Engineer: The target is a four helix bundle protein from Bacteria, and the binder is a 94-residue minibinder. These are the two starting sequences.

Target: MAKFRFQDLEIWQKSIVIGDRLLDIADRLEADKKIRFAEQLRGAALSISNNIAEGSGSDSDREFAQFLNVAKRFCFEDVNMLLGFERRCLITRRWKRRIV

Starting binder: HFKYKHYLKKIRAILKKGDPEDFKEAKELLEILEKIKEEAEESGEESEEEIEELEILILLLELYIGYFRIDEIPKEWLEEGKRPRFDKPEPREA

The two are predicted to dock like this:
Amino acid sequence: MAKFRFQDLEIWQKSIVIGDRLLDIADRLEADKKIRFAEQLRGAALSISNNIAEGSGSDSDREFAQFLNVAKRFCFEDVNMLLGFERRCLITRRWKRRIV
Amino acid sequence: HFKYKHYLKKIRAILKKGDPEDFKEAKELLEILEKIKEEAEESGEESEEEIEELEILILLLELYIGYFRIDEIPKEWLEEGKRPRFDKPEPREA
Repeated sequence: MAKFRFQDLEIWQKSIVIGDRLLDIADRLEADKKIRFAEQLRGAALSISNNIAEGSGSDSDREFAQFLNVAKRFCFEDVNMLLGFERRCLITRRWKRRIV
Repeated sequence: HFKYKHYLKKIRAILKKGDPEDFKEAKELLEILEKIKEEAEESGEESEEEIEELEILILLLELYIGYFRIDEIPKEWLEEGKRPRFDKPEPREA
């Protein structure tokens, strides 16, 4: 019947989907024997959604906005991680050729 | 071959530049790539590697777009300014 209010936020709904896609990529990295990179990605996969959800528990709109700013920064952290994986994981012909 | 390759140079330029003026273009590209992915999944003709590369490009664009969307409290959150801001259990009556 009741659900958490943050689940109605479009930014949360999108961030959960992003996290799921990051986890899918991590599973593929693990299948390709890139275990450490898969684990690193899993550690970051839900950072955006976690901060949105945690921020929704704040006592004030100002505190919520601070968590949203942190979630925004995790967007760039995840981009940086994926680009770094591109450099390392695409040392093989498969990734580097297709992106370039 | 695979249709998303037409957009690789533009996508890389957007991601490297990080310019907020590219936000609308990034959203348009995201929609295009998602449509290409749906068509590829239905046809089954593309390799697993090609689909994975496309998924990464889509994700990079989604993250880029999120960077410019997640810095303000959503308006739908504020529309209910008088109700409790957070889900809490009801107090028990003694």

How does the binder sit?

Analyst: Mostly through its helix 3. A nonpolar stripe on the binder, I56, L59, L60 and L63, lies against target I18, I25, L22, V79 and L82. Further along, binder I70, I73 and W77 reach target I11, L68, F64 and L9. Charges frame the stripe: binder E49 and E52 pair with target R94, E62 with R21, R69 with E10, and D71 with K72. Binder helix 1 lies at the edge, with K5 near the like-charged target R98. Every structure and every effect on binding here is computed from models, not measured, so real binding remains unknown. The starting design is the first parent, and a variant replaces the parent only if it is predicted to be better.

Engineer: The first step joins four substitutions, L8E/I73L/L78A/R85L. L8 is on helix 1, I73 and L78 are near the end of helix 3, and R85 is in the tail loop. What happens?

Analyst: Stability is predicted to be essentially unchanged, so the parent stays. E8 gains a salt bridge with target R94, and L73 keeps D61 and F64 but leaves A65. L85 gives up the salt bridge R85 had with D61, though its backbone now hydrogen-bonds to R5. The pose also shifts, and E52 loses R94. Gains and losses may roughly cancel, but the set can't show what each substitution does.

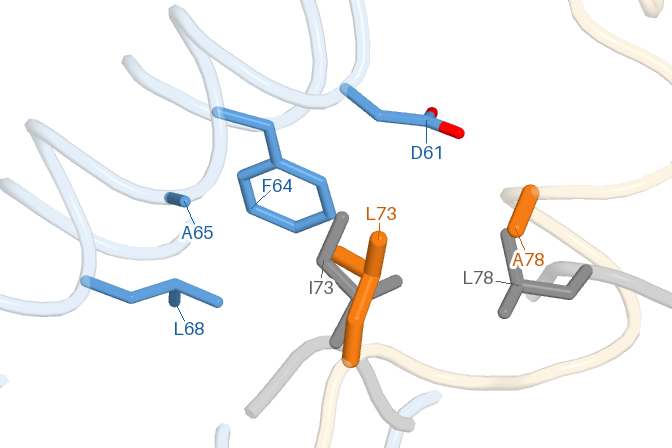
Close-up of I73L and L78A, with the old side chains gray, the new ones orange, and target residues D61, F64, A65 and L68 blue. Dashes in these pictures mark polar contacts in a single prediction; the description keeps to bonds found in a majority of the models.

Engineer: Next is a single substitution in the tail loop, F86D. In the parent, F86 has no lasting contact with the target. Does the change matter?

Analyst: It is predicted to destabilize the complex strongly, and the parent is kept. D86 swaps an aromatic ring for a negative charge, but the model gives no reliable placement for the variant. With no lasting contact at F86 to lose, the contacts don't explain the size of the drop.

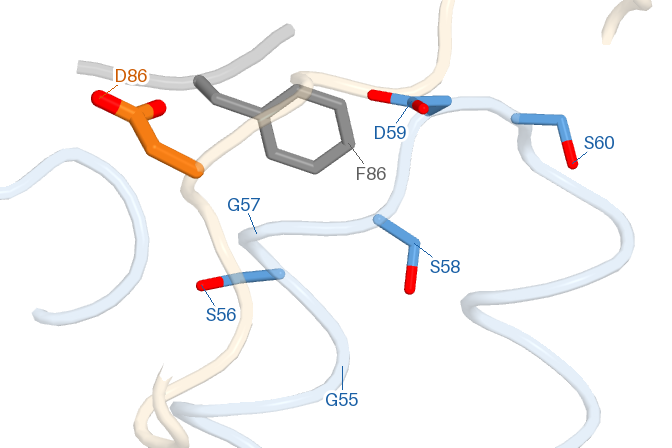
Close-up of F86D, with the variant laid onto the earlier design's pose and target residues G55, S56, G57, S58, D59 and S60 drawn.

Engineer: This step returns to position 86 with an aromatic and adds three changes on helix 3: E49F/E62L/E76D/F86W. E49 and E62 both pair with target arginines, and E76 touches L9. How does the set fare?

Analyst: The complex is predicted to be destabilized, so the parent carries on. F49 trades the salt bridge with R94 for contact with F64 and L68 in a different pose. L62 loses both I18 and the salt bridge with R21, D76 loses L9, and W86 finds no lasting contact. Losing two acids that faced arginines is a plausible cause, though the set doesn't isolate it.

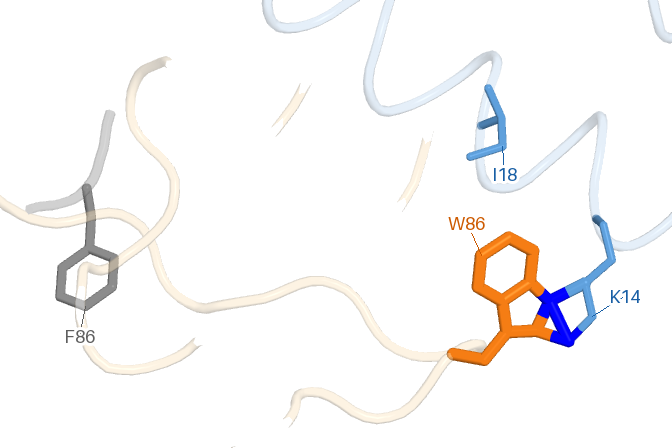
Close-up of F86W, with the old binder laid onto the new pose and target residues K14 and I18 drawn.

Engineer: Now Y4E/R12K/E55K/L63F. Y4 and R12 sit on helix 1 with only slight contact, E55 lies near target R28, and L63 is in the middle of the nonpolar stripe. What is the prediction?

Analyst: A large destabilization, and the parent holds. L63 had rested against I18, C75, D78 and V79, while the variant has no trustworthy pose to compare. F63 is bulkier than leucine and K55 brings positive charge toward R28, so either could contribute, but the blame can't be divided.

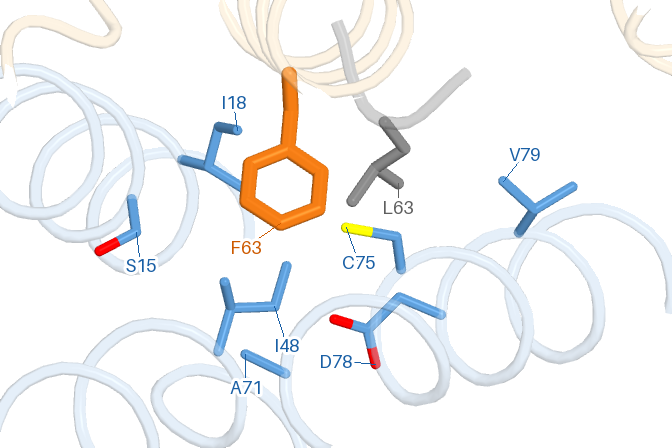
Close-up of L63F, with the variant laid onto the earlier design's pose and target residues S15, I18, I48, A71, C75, D78 and V79 drawn.

Engineer: One substitution this time, E52Q on helix 3. It keeps the side chain's size and polarity but removes the charge that pairs with target R94. Does that count?

Analyst: Yes, E52Q is predicted to destabilize the complex, and the parent remains. Q52 loses the salt bridge and makes only a light contact with R28. Elsewhere E53 leaves R98, P74 leaves I11 and E76 leaves L9. The likeliest reason is the lost charge, since neutral glutamine can't form a salt bridge with arginine.

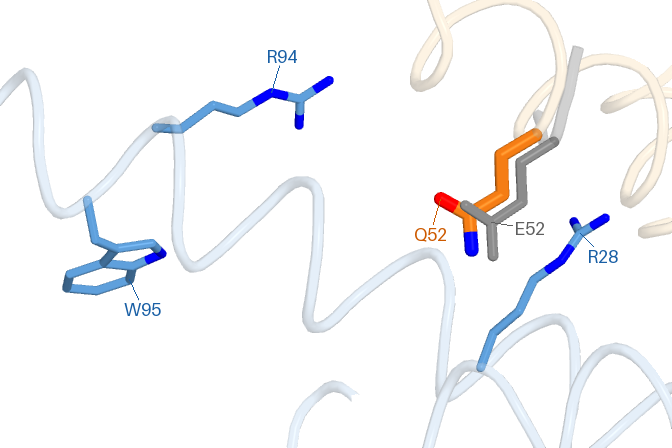
Close-up of E52Q, with target residues R28, R94 and W95 drawn.

Engineer: The following step is L8K/E34K/L63P/D87S. L8 touches R98 and I99 lightly, E34 on helix 2 is near R21, L63 is in the stripe, and D87 in the tail rests on F4. What comes of it?

Analyst: The set is predicted to destabilize the complex strongly, leaving the parent in place. No dependable pose results, so there are no new contacts to read. Proline fits poorly inside a helix, which makes P63 a natural suspect, but K8 and K34 also add positive charge near target arginines.

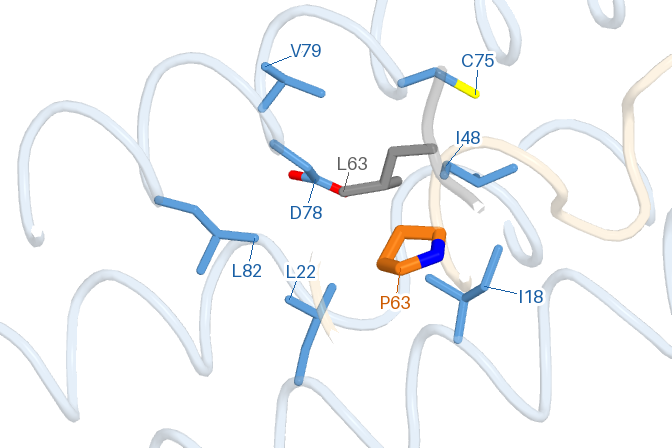
Close-up of L63P, with the variant laid onto the earlier design's pose and target residues I18, L22, I48, C75, D78, V79 and L82 drawn.

Engineer: Then L8Q/S47Q/Y67L/R69N. Y67 rests on target K72 and F76, R69 pairs with E10, and S47 sits in a loop away from the target. How does this one do?

Analyst: Much worse: a strong destabilization is predicted, and the parent stays. L67 moves onto S15, I18, I48 and C75, so it doesn't lack nonpolar contact. N69, however, is uncharged and loses E10 altogether, while the shifted pose costs E52 its salt bridge with R94. The lost charge pairs may outweigh the new contact, but the four changes can't be separated.

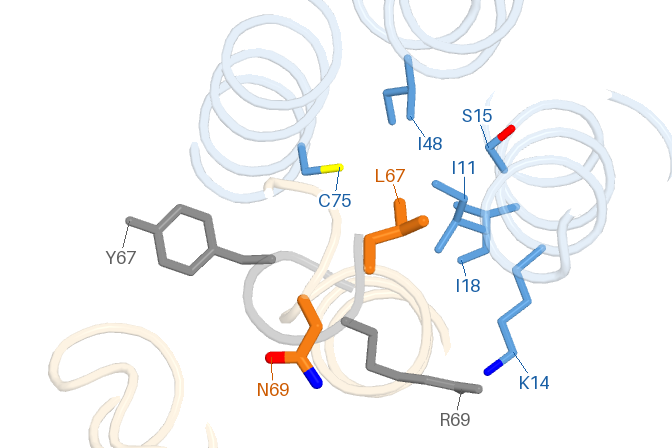
Close-up of Y67L and R69N, with the old binder laid onto the new pose and target residues I11, K14, S15, I18, I48 and C75 drawn.

Engineer: A single substitution again, L78Q, at the end of helix 3, where L78 makes slight contact with target D61. Is anything lost?

Analyst: The prediction is a destabilized complex, and the parent is retained. Q78 has no lasting contact with the target. I56 gains I91, but E53 loses R98, E76 loses L9, and the backbone hydrogen bond from W77 to R5 disappears. A polar side chain may suit this spot less well than leucine, although the direct contact was small to begin with.

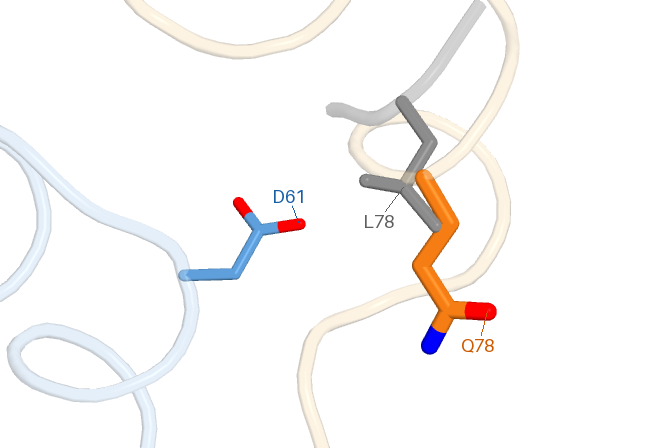
Close-up of L78Q, with target residue D61 drawn.

Engineer: Next comes E49S/I56F/L63F/E76M, all on helix 3. E49 pairs with R94, I56 rests on I25 and W95, L63 is in the stripe, and E76 meets L9. Where does it land?

Analyst: It is predicted to be strongly destabilizing, so the parent is unchanged. The variant has no reliable pose. S49 can't replace the salt bridge to R94, and two phenylalanines add bulk along the stripe. Either is a possible reason, and neither is proven by a set of four.

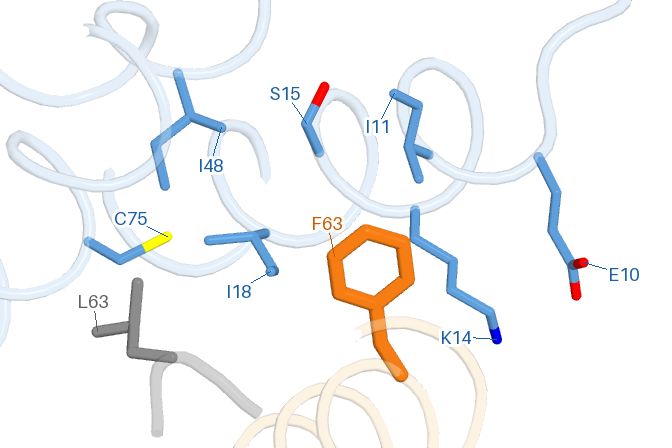
Close-up of L63F, with the variant laid onto the earlier design's pose and target residues E10, I11, K14, S15, I18, I48 and C75 drawn.

Engineer: E62F is made alone in this step. E62 touches target I18 and forms a salt bridge with R21. Could an aromatic ring serve there?

Analyst: The model says no: a large destabilization is predicted, and the parent persists. Phenylalanine might have kept company with I18, but it carries no charge to pair with R21. That loss is the simplest inference, though the lack of a dependable pose leaves the details open.

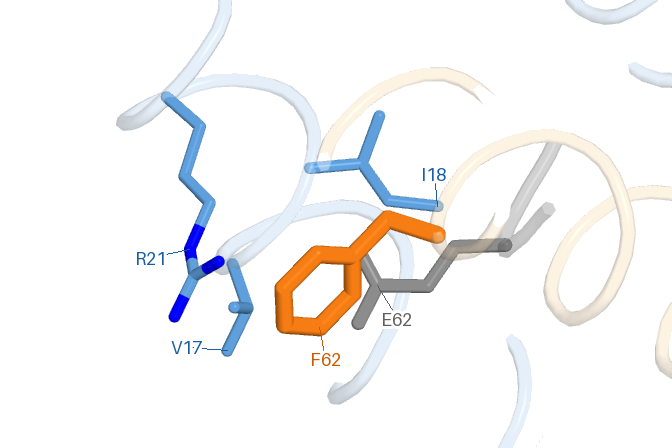
Close-up of E62F, with target residues V17, I18 and R21 drawn.

Engineer: The same kind of question applies at the start of helix 3, with E49L alone. E49 both touches target R94 and pairs with it. What does leucine do?

Analyst: It is predicted to destabilize the complex strongly, and the parent is kept. Leucine can't form a salt bridge with R94, which probably accounts for at least part of the drop. No reliable new pose is available to show more.

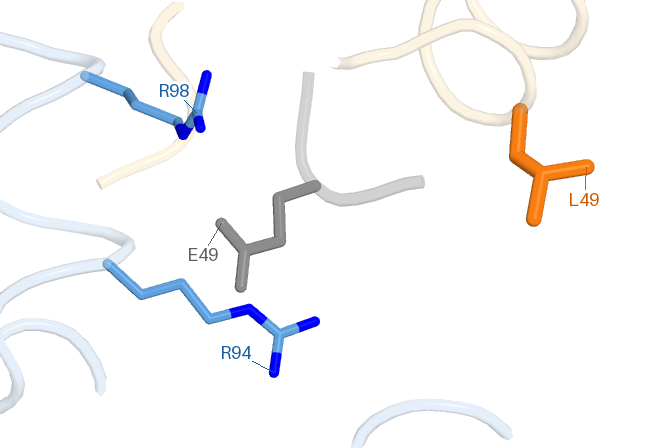
Close-up of E49L, with the variant laid onto the earlier design's pose and target residues R94 and R98 drawn.

Engineer: Back to position 78 with L78M, another nonpolar side chain, again facing D61. Is it a neutral swap?

Analyst: No, a destabilized complex is predicted, and the parent stands. M78 contacts D61 more firmly than L78 did, and in the shifted pose I56 gains I91, I73 gains I11, and R83 forms a salt bridge with D61. Against that, E52 loses its salt bridge with R94, E53 leaves R98 and E62 leaves I18. The contacts point both ways and don't settle the cause.

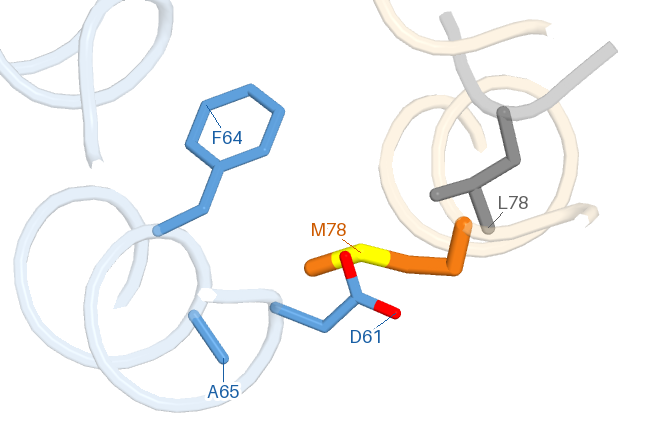
Close-up of L78M, with the old binder laid onto the new pose and target residues D61, F64 and A65 drawn.

Engineer: This step is Y4F/E52K/E55T/E80W. Y4 grazes R98, E52 pairs with R94, E55 is near R28, and E80 in the loop is near R5. What is the verdict?

Analyst: Strong destabilization is predicted, and the parent remains. F4 now rests on E86 and W80 on R5, but K52 sits beside R28 with the same charge, and T55 loses its light contact. L59 also leaves L22, and L63 leaves D78. Fewer acids facing the target's arginines may be the reason, but no single change can be blamed.

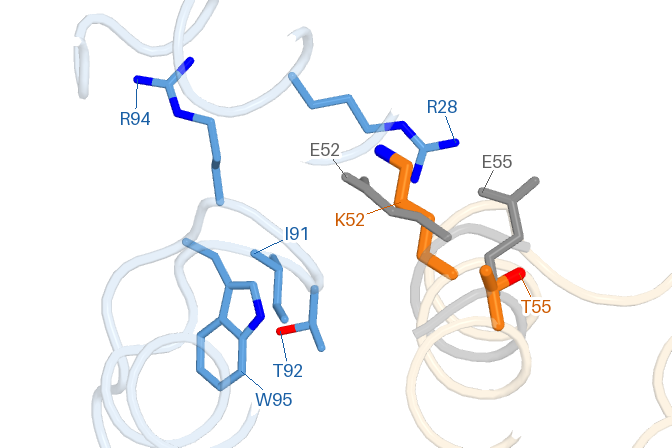
Close-up of E52K and E55T, with target residues R28, I91, T92, R94 and W95 drawn.

Engineer: Now E34Q/L59I/L63K/I73L. L59 rests on I18, L22 and L82, L63 is its neighbor in the stripe, I73 meets D61, F64 and A65, and E34 is near R21. What follows?

Analyst: The complex is predicted to be strongly destabilized, and the parent goes on. There is no trustworthy pose. A charged K63 in a largely nonpolar setting is the most likely problem, but the other three changes share the step.

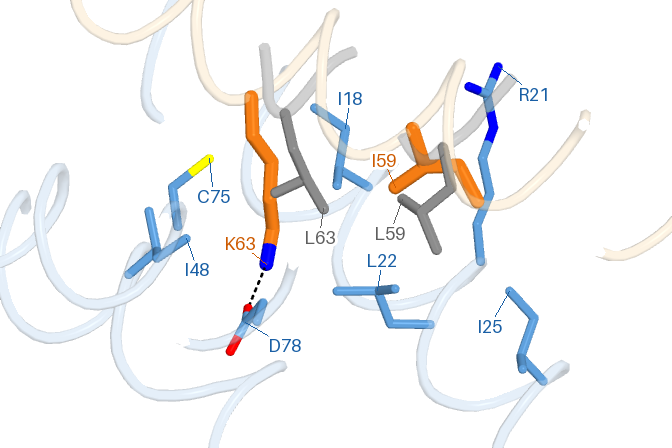
Close-up of L63K and L59I, with target residues I18, R21, L22, I25, I48, C75 and D78 drawn.

Engineer: W77M is next, by itself. W77 touches R5, F6, L9, S56 and F64, and its backbone hydrogen-bonds to R5. Can methionine stand in?

Analyst: Not in this parent, which stays: the prediction is a large destabilization. M77 keeps L9 and F64 but loses the rest, and E76 leaves L9 as the pose shifts. Methionine is smaller than tryptophan and has no ring, so it probably covers less of this patch.

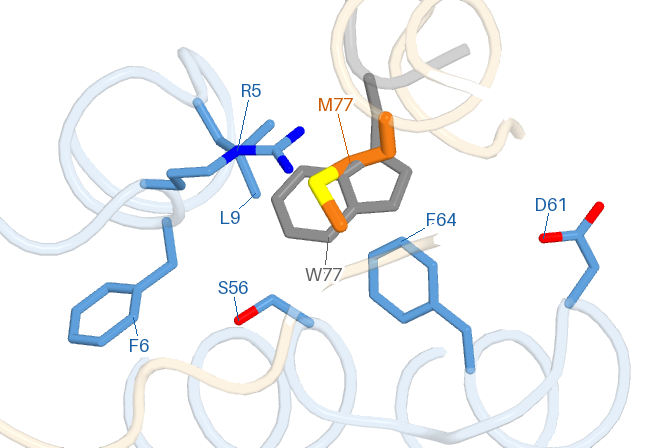
Close-up of W77M, with target residues R5, F6, L9, S56, D61 and F64 drawn.

Engineer: Another single substitution, P74A, late in helix 3. P74 rests on target L9 and I11. How does alanine compare?

Analyst: P74A is predicted to stabilize the complex, and it becomes the new parent. A74 moves to L68, and the shifted pose brings I56 to I91, Y67 to C75 and W77 to L68. The price is the E52 salt bridge with R94 and two contacts of I73, with D61 and F64. Alanine suits a helix better than proline, which may let this stretch settle differently.

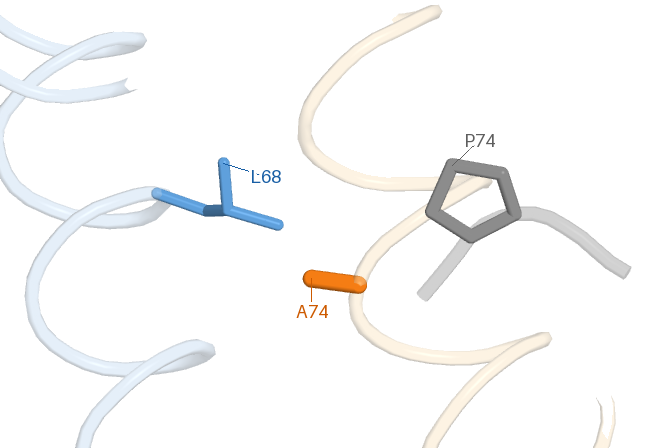
Close-up of P74A, with the old binder laid onto the new pose and target residue L68 drawn.

Engineer: From the P74A parent, the step is E52L/G66S/Y67H/R69E. In this pose E52 pairs with R28, Y67 touches K72, C75 and F76, R69 still pairs with E10, and G66 lies close to C75. What changes?

Analyst: Practically nothing in predicted stability, so the P74A parent stays. L52 rests on R28, I91 and T92 instead of forming a salt bridge. H67 keeps Y67's contacts, and its side chain adds a hydrogen bond to the backbone of K72. E69 exchanges E10 for a salt bridge with K14. New partners may offset the lost ones, but the individual effects stay hidden.

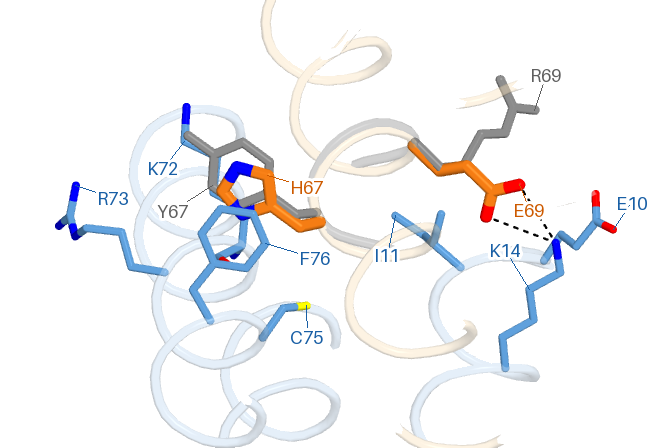
Close-up of Y67H and R69E, with target residues E10, I11, K14, K72, R73, C75 and F76 drawn.

Engineer: Still from P74A, the set is Y4F/E52R/Y67A/W77L. Y4 has no lasting contact here, E52 pairs with R28, and W77 rests on L9, F64 and L68. What does the model say?

Analyst: The set is predicted to stabilize the complex, and all four substitutions join P74A in the new parent. F4 reaches E86 and T92. A67 gives up K72 but keeps C75 and F76, while L77 settles on D61, F64 and A65. L15, I73 and A74 gain V79, L68 and A65 respectively, though R83 loses its contacts with S58, D61 and F64. R52 lies against R28 despite the like charge, so the benefit more plausibly comes from the added nonpolar contact. Credit belongs to the set.

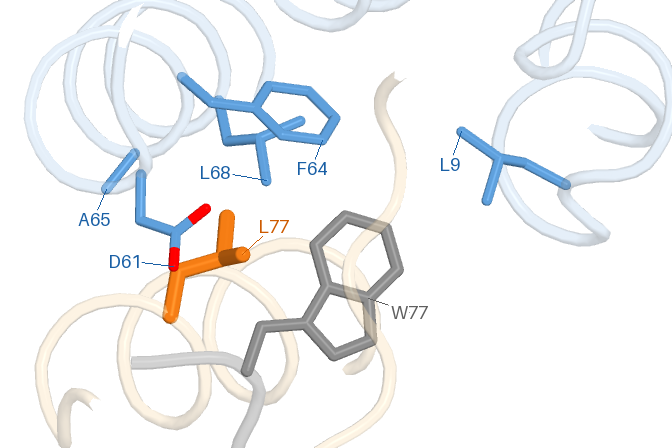
Close-up of W77L, with target residues L9, D61, F64, A65 and L68 drawn.

Engineer: On that parent, the step is E50W/A67M/L77E/D87F. E50 pairs with target R93, A67 and L77 are as just described, and D87 has no lasting contact. How does it turn out?

Analyst: A strong destabilization is predicted, so the parent is unchanged. W50 loses R93, and E77 keeps F64 but sits near the like-charged D61. M67 regains K72 alongside C75 and F76, L15 loses V79, and F87 adds nothing lasting. The two unfavorable charge changes are likely contributors, though not separable ones.

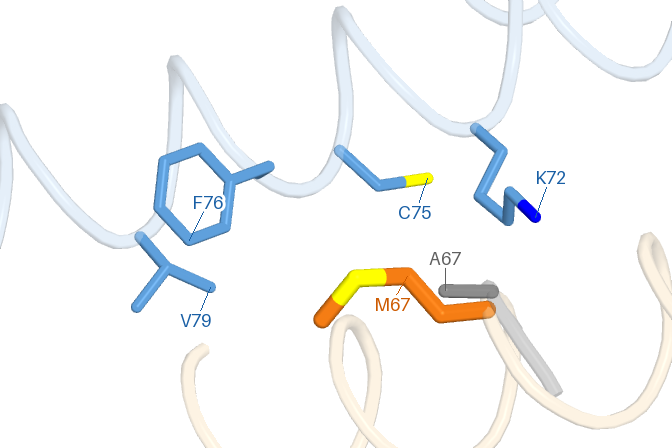
Close-up of A67M, with target residues K72, C75, F76 and V79 drawn.

Engineer: Which design stands at the end, and what does it look like?

Analyst: The best is the last parent, which carries Y4F/E52R/Y67A/P74A/W77L. It is predicted to be far more stable in complex than the starting design, with a confidently modeled interface.

Final binder: HFKFKHYLKKIRAILKKGDPEDFKEAKELLEILEKIKEEAEESGEESEEEIRELEILILLLELYIGAFRIDEIAKELLEEGKRPRFDKPEPREA

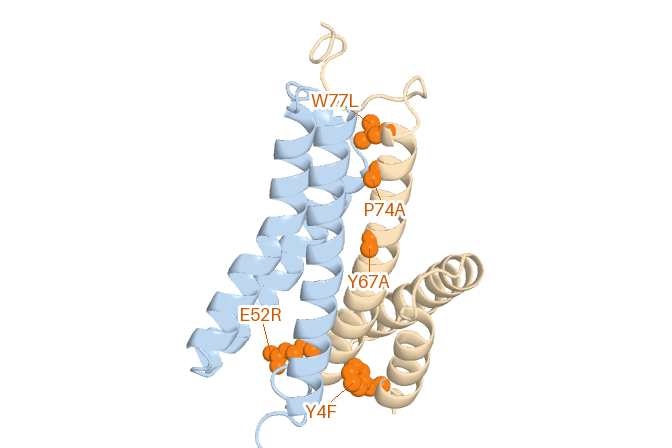
The whole final complex, with the target pale blue, the binder pale orange, and the side chains that differ from the start shown as orange spheres.

Engineer: What does this target want from a binder?

Analyst: The predictions favor a nonpolar stripe on helix 3. I56, L59, L60 and L63 cover target I18, I25, L22, V79 and L82, while I70, I73 and L77 cover I11, L68, F64 and A65. Leucine looks best kept at 63: phenylalanine, proline and lysine all appear only in strongly destabilized sets, though never alone.

Around the stripe, they favor acids facing the target's arginines. E49 and E62 have the clearest support, because a nonpolar replacement made alone is strongly destabilizing at each. E50, E53 and E55 face R93 or R28 in the final model, but no single substitution tests them. D71 pairs with K72 and is untested.

Position 74 favors small alanine over proline, shown in isolation. Position 78 favors leucine over glutamine or methionine, and F86 is better not made an aspartate, though the contacts explain neither well.

Other positions depend on context. At 52, glutamine alone hurts, yet arginine belongs to a stabilizing set. At 67, alanine sits in the best design, histidine in a neutral set, and leucine and methionine in poor ones. At 77, methionine alone fails in the first parent, while leucine works within a set after P74A. At 69, arginine pairs with E10, but glutamate is tolerated in a neutral set.

What to avoid, then, is bulk, charge or proline at 63, nonpolar replacements for E49 and E62, and, more tentatively, an acid at 77 near D61.